Scientist: This site mixes nonpolar side chains with histidines and charged residues, so a binder has to balance burying surface against satisfying polar groups. The target is a hydrogenase maturation protease from a Candidatus Diapherotrites archaeon, and the binder is a nanobody, numbered sequentially.

Target: MEASNGKKQVLVFGNPLIENDSIALKVAHFIHKKNGSSFAFEFVNSPEELEKYGKELLIMDAVNGLDRVQVLESLDSIRLAPRITTHDFDLAFNLKLLEKTKRIDKVRIIAIPQEMSVQMAVFSVEKLLKRMKKAK

Starting design: QVQLVESGGGLVQAGGSLRLSCAASGSTEDLFQRGWYRQAPGKERELVAAIGFIFNYKYYADSVKGRFTISRDNAKNTVYLQMNSLKPEDTAVYYCAASTLDGDTNYWGQGTQVTVSS

In silico complex, binder last:
Amino acid sequence: MEASNGKKQVLVFGNPLIENDSIALKVAHFIHKKNGSSFAFEFVNSPEELEKYGKELLIMDAVNGLDRVQVLESLDSIRLAPRITTHDFDLAFNLKLLEKTKRIDKVRIIAIPQEMSVQMAVFSVEKLLKRMKKAK
Amino acid sequence: QVQLVESGGGLVQAGGSLRLSCAASGSTEDLFQRGWYRQAPGKERELVAAIGFIFNYKYYADSVKGRFTISRDNAKNTVYLQMNSLKPEDTAVYYCAASTLDGDTNYWGQGTQVTVSS
Repeated sequence: MEASNGKKQVLVFGNPLIENDSIALKVAHFIHKKNGSSFAFEFVNSPEELEKYGKELLIMDAVNGLDRVQVLESLDSIRLAPRITTHDFDLAFNLKLLEKTKRIDKVRIIAIPQEMSVQMAVFSVEKLLKRMKKAK
Repeated sequence: QVQLVESGGGLVQAGGSLRLSCAASGSTEDLFQRGWYRQAPGKERELVAAIGFIFNYKYYADSVKGRFTISRDNAKNTVYLQMNSLKPEDTAVYYCAASTLDGDTNYWGQGTQVTVSS
């Protein structure tokens, strides 16, 4: 979860061209514009590149069918969220492969409801990130 | 309020090149993404290329990949579309667009005609 500049890294998935699949990118953009964040955000286009980010991954992605922002802390939870978009299926597959080949040790996903407004999502994610920072 | 002004369209022979420009003015701090769309007669408007502001991503439609290049000049608040190896099927009205962080709000330019003769 460590970025090259000493900040904890959040890997952001989504399609910036699709309204209900761009919310994680817009949330990351908004938080990035605020100075003083302890987290660095990196847009990841392809799940196949995940292994270059280390063995402990923190991911942010939009999920269909949720009513609140939450953290998914197991790969089984990721695989069992069938309302996830097509790219989320590819994400779950690649994360499972990386776990099986021992290329990653731990994954957490900050899941954002696809229908949540950007402002509500920013508020919820900022609170969650503050709690994650304090847990250390 | 954001205003977008396109320039650079025109008539060009197949195989030729054009560069479109899109200057933005007004309150541009909350823009998330800039892009180019096109609409040919009898067809739906389609996204051609997009560029992000904070995340350094670029998107191209499959039909233009390798031939078109999107770029930006932040000092001039301008986005460019370099169109090389133009084909007659690239003939369309090209629209500059910008989207915001807080929703699905899009700003559109008036459009500029690109005509590629065979």

Colleague: Every structure and outcome here is a computer prediction, with nothing measured.

Scientist: What does phenylalanine in place of the binder's Asp102 do in CDR3?

Colleague: Predicted binding is much stronger. The aspartate only grazes the target's Gln119, whereas the ring rests against Phe30, Val118 and Gln119, probably burying nonpolar surface that suits a carboxylate poorly. This becomes the working design.

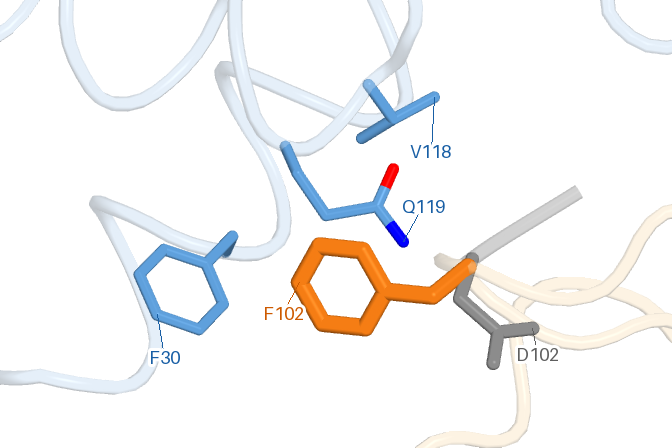
Phenylalanine in place of Asp102, with the old side chain gray, the new one orange, and target Phe30, Val118 and Gln119 blue. Throughout, dashed lines are the polar contacts of just the one model drawn; some don't hold up in repeat predictions, and the text doesn't count them.

Scientist: What about tyrosine in place of Asp30 and isoleucine in place of Leu31, both in CDR1?

Colleague: Predicted affinity increases, and both are kept. Binder position 30 trades a salt bridge with the target's Lys33 for packing against the target's Phe30, while position 31 still just brushes target His29. Aromatic contact may help, but this trial cannot separate the two replacements.

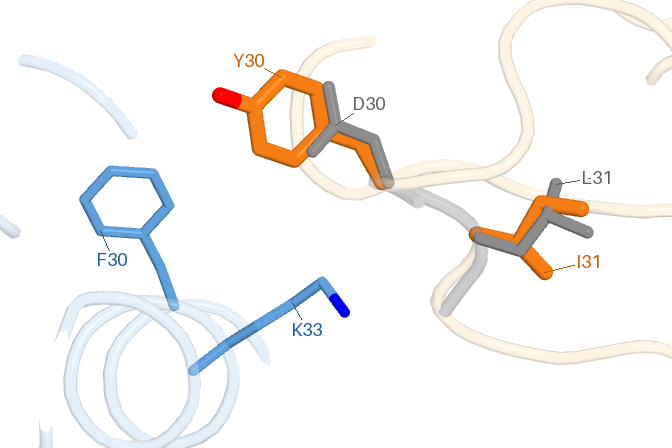
Tyrosine in place of Asp30 and isoleucine in place of Leu31, with target Phe30 and Lys33.

Scientist: And leucine in place of Gly52, in CDR2?

Colleague: Predicted binding is essentially unchanged, so glycine stays. Leucine reaches the target's Pro16 and Phe43, where glycine has no lasting contact. However, binder Tyr57 shifts from Pro16 to target Asn45, and binder Phe55 exchanges target Ala28 for Glu42, so gains and losses may cancel.

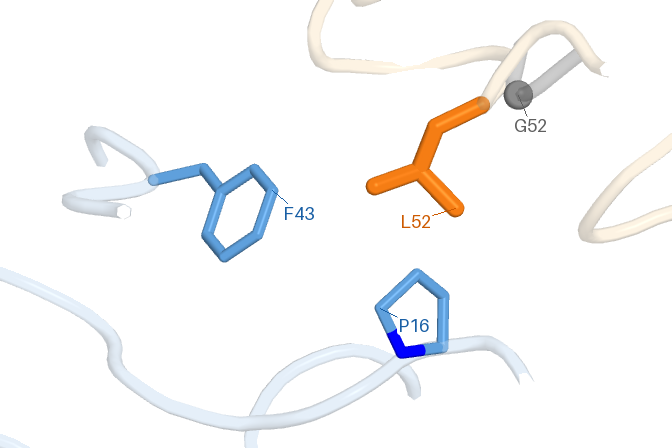
Leucine in place of Gly52, with target Pro16 and Phe43.

Scientist: How does proline in place of Ile54 fare in the same loop?

Colleague: It comes out far behind in the prediction and is dropped. Both residues lie against the target's His29 and His32, and binder Phe53 even gains a backbone hydrogen bond to His29, so the contacts don't explain the loss. Proline may cover less surface or constrain the loop.

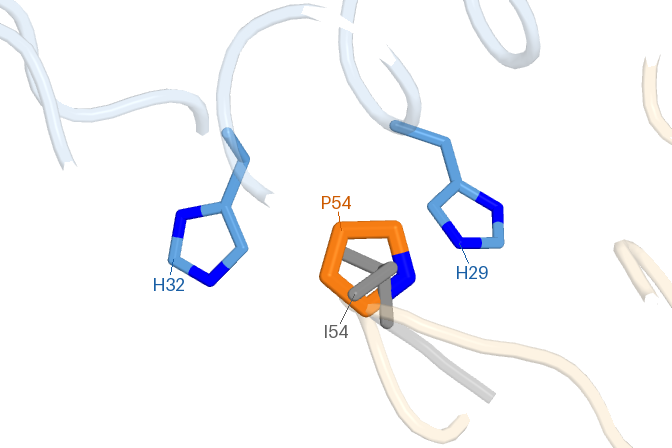
Proline in place of Ile54, with target His29 and His32.

Scientist: What happens with threonine in place of Asp104, in CDR3?

Colleague: The predicted effect is neutral. Aspartate sits near the target's like-charged Glu19, while threonine is uncharged and hardly meets it. That repulsion seems to cost little, and Asp104 remains.

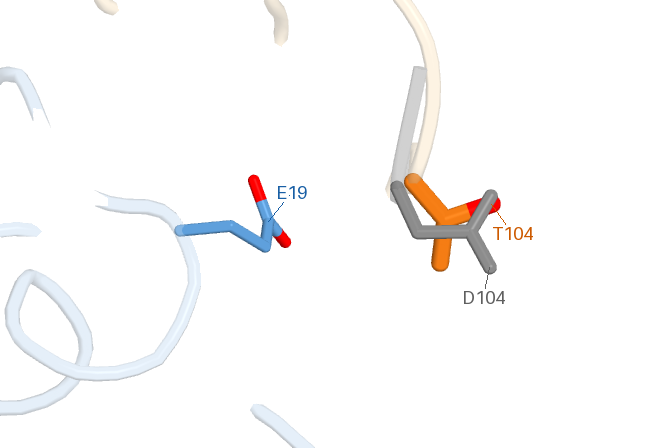
Threonine in place of Asp104, with target Glu19.

Scientist: And aspartate in place of Glu29, in CDR1?

Colleague: It comes out level in the prediction. Glancing contact with the target's Lys33 becomes a backbone hydrogen bond, which needs no particular side chain. The working design keeps glutamate.

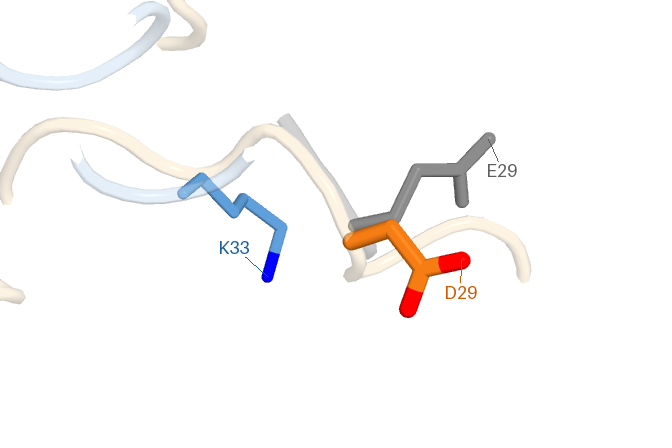
Aspartate in place of Glu29, with target Lys33.

Scientist: Suppose threonine in place of Asp104 is paired with tryptophan in place of Tyr59, in CDR2?

Colleague: Predicted affinity holds about steady, and neither is adopted. The larger ring meets the target's Leu17 as tyrosine does, finding no new partner. Threonine again removes the charge beside target Glu19.

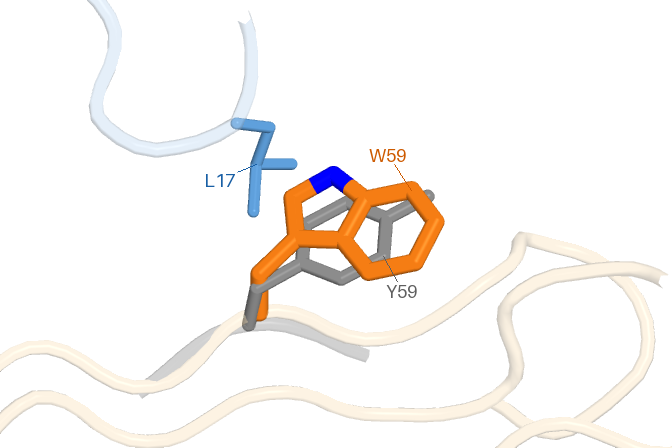
Tryptophan in place of Tyr59, with target Leu17.

Scientist: What about phenylalanine in place of Ile54?

Colleague: Predicted binding is improved, and Phe54 joins the working design. It keeps the target's His29 and His32 as partners, and a broad, flat ring plausibly covers them better. Meanwhile, binder Phe55 picks up target Glu42, and binder Phe32 loses His29.

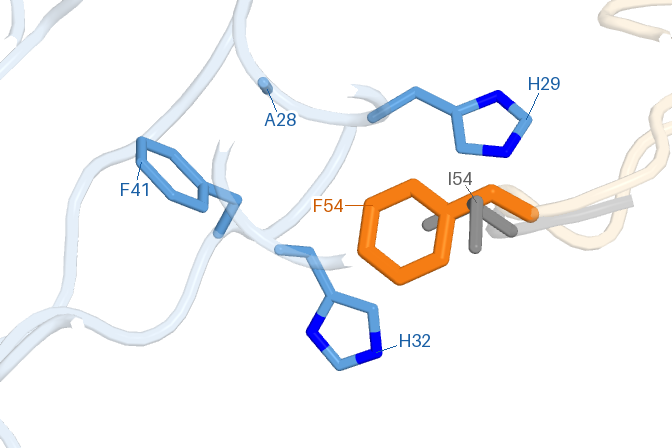
Phenylalanine in place of Ile54, with target Ala28, His29, His32 and Phe41.

Scientist: How about methionine in place of Phe32, in CDR1?

Colleague: Predicted binding is weaker, so phenylalanine stays. Its ring spans the target's Pro16, Ser22, Leu25 and Lys26, while methionine retains only Pro16 and Lys26. A slender, flexible chain apparently fills this space less well.

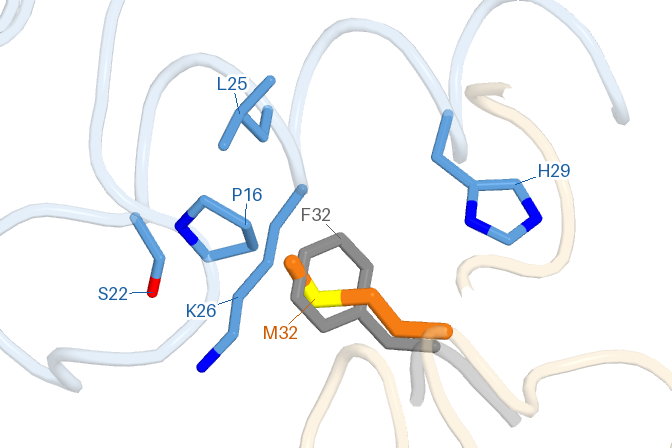
Methionine in place of Phe32, with target Pro16, Ser22, Leu25, Lys26 and His29.

Scientist: And phenylalanine in place of Tyr59?

Colleague: There is no real change in predicted binding. Either ring leans on the target's Leu17, suggesting that the hydroxyl adds little. Tyr59 is retained.

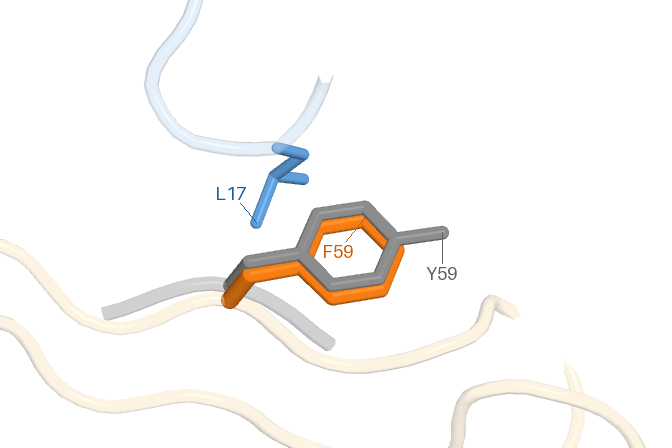
Phenylalanine in place of Tyr59, with target Leu17.

Scientist: In CDR3, what do isoleucine in place of Leu101 and leucine in place of Phe102 do together?

Colleague: The pair comes out even in the prediction and is set aside. Isoleucine preserves contact with the target's Lys26, His29 and Phe30. Phe102 at this stage rests on target Gln119, whereas leucine makes a backbone hydrogen bond there and meets Phe30, which binder Tyr30 loses. Staying nonpolar may be enough at these positions.

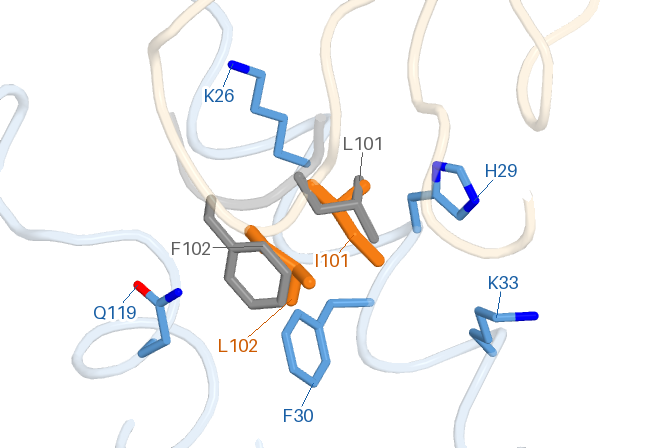
Isoleucine in place of Leu101 and leucine in place of Phe102, with target Lys26, His29, Phe30, Lys33 and Gln119.

Scientist: What does valine in place of Ala50 do in CDR2?

Colleague: Predicted affinity is about the same, so alanine stays. Valine sits against the target's Leu17, which alanine scarcely reaches, and binder Gln33 gains a hydrogen bond to the target's Pro16 backbone. Perhaps binder Leu47 and Tyr59 already cover Leu17 well enough.

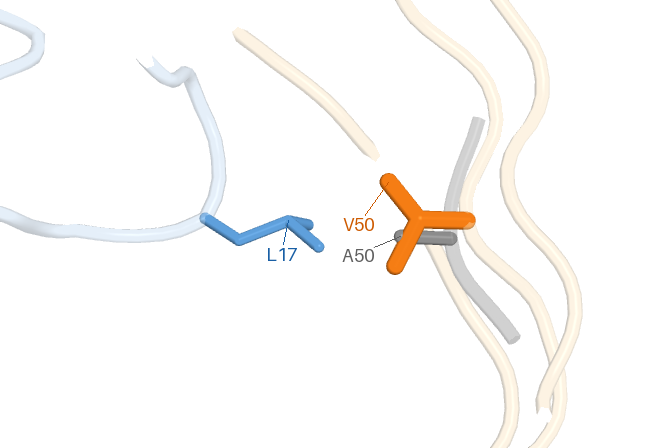
Valine in place of Ala50, with target Leu17.

Scientist: And serine in place of Phe54?

Colleague: The predicted effect is strongly negative, and Phe54 remains. Serine still touches the target's His29 and makes hydrogen bonds involving backbone with His29, His32 and Lys33. But its packing on His32 disappears, and binder Tyr30 loses target Phe30 and Lys33. Hydrogen bonds seem a poor substitute for bulk here.

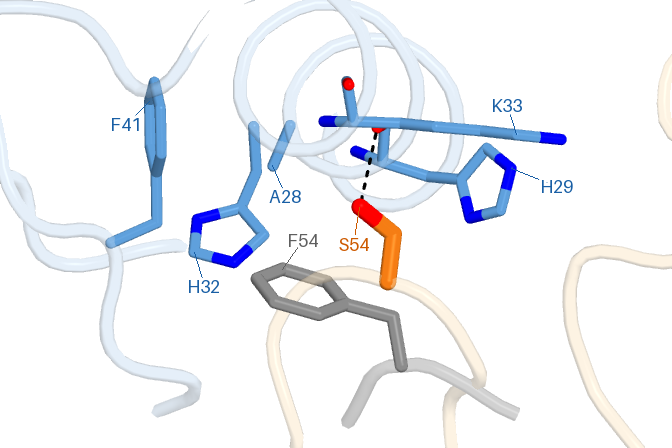
Serine in place of Phe54, with target Ala28, His29, His32, Lys33 and Phe41.

Scientist: How does tyrosine in place of Phe32 fare?

Colleague: Predicted binding is reduced, so it is not kept. Tyrosine holds on to the target's Lys26 but loses Pro16, Ser22 and Leu25. Its hydroxyl may displace the ring, which, alongside methionine's result, suggests a space that closely fits phenylalanine.

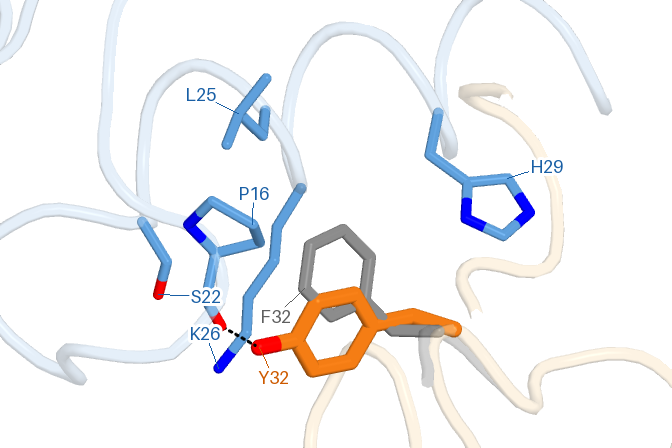
Tyrosine in place of Phe32, with target Pro16, Ser22, Leu25, Lys26 and His29.

Scientist: What about aspartate in place of Glu29 together with valine in place of Leu101?

Colleague: Predicted binding is effectively unchanged, and neither is carried forward. Glu29 by now has packing and a backbone hydrogen bond with the target's Lys33, which aspartate only skims. The shorter valine keeps target His29 and Phe30 but loses Lys26. These losses appear tolerable, or are offset as binder Phe32 gains His29 and Phe54 gains target Phe41.

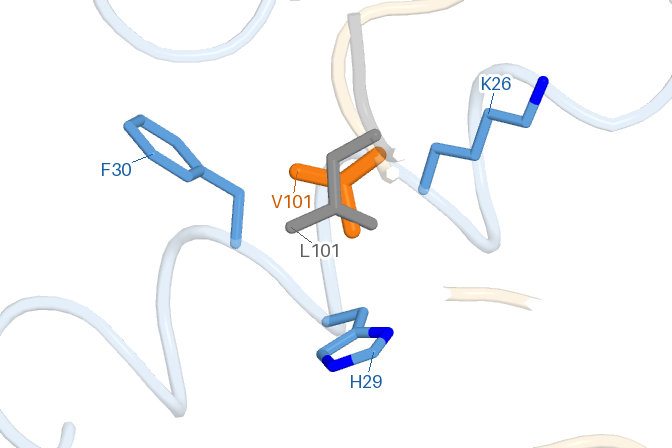
Valine in place of Leu101, with target Lys26, His29 and Phe30.

Scientist: Which design is best overall?

Colleague: The one carrying Tyr30, Ile31, Phe54 and Phe102. Its predicted binding is far stronger than the starting design's, and its interface is modelled with confidence.

Final design: QVQLVESGGGLVQAGGSLRLSCAASGSTEYIFQRGWYRQAPGKERELVAAIGFFFNYKYYADSVKGRFTISRDNAKNTVYLQMNSLKPEDTAVYYCAASTLFGDTNYWGQGTQVTVSS

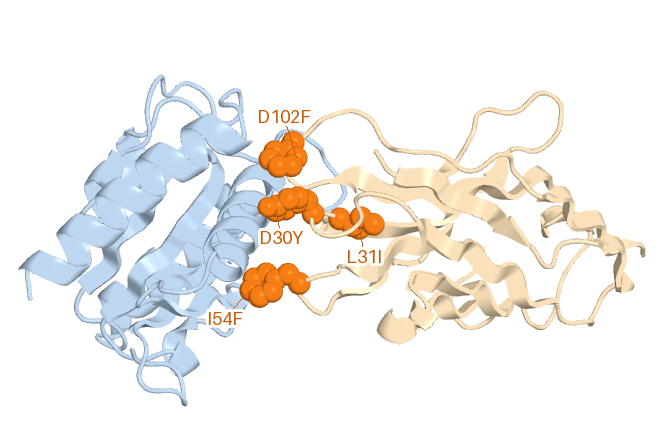
The final complex, with the target pale blue, the binder pale orange, and side chains that differ from the start as orange spheres.

Scientist: So what does this target want from a binder?

Colleague: The predictions favor broad nonpolar contact along its helical face. That means phenylalanine at binder position 32 against Pro16, Ser22, Leu25 and Lys26, a large ring at 54 over His29 and His32, and a bulky nonpolar residue at 102 near Gln119. Position 101 accepts aliphatic chains, and 59 accepts different rings against Leu17. Tyr30 with Ile31 is favored as a pair. The binder's Leu47, Phe55 and Tyr57 also carry the interface, though none is varied here.

The predictions argue against proline or serine at 54, methionine or tyrosine at 32, and aspartate at 102. They show no clear benefit from extra bulk at 50 or 52, or from removing the charge at 104.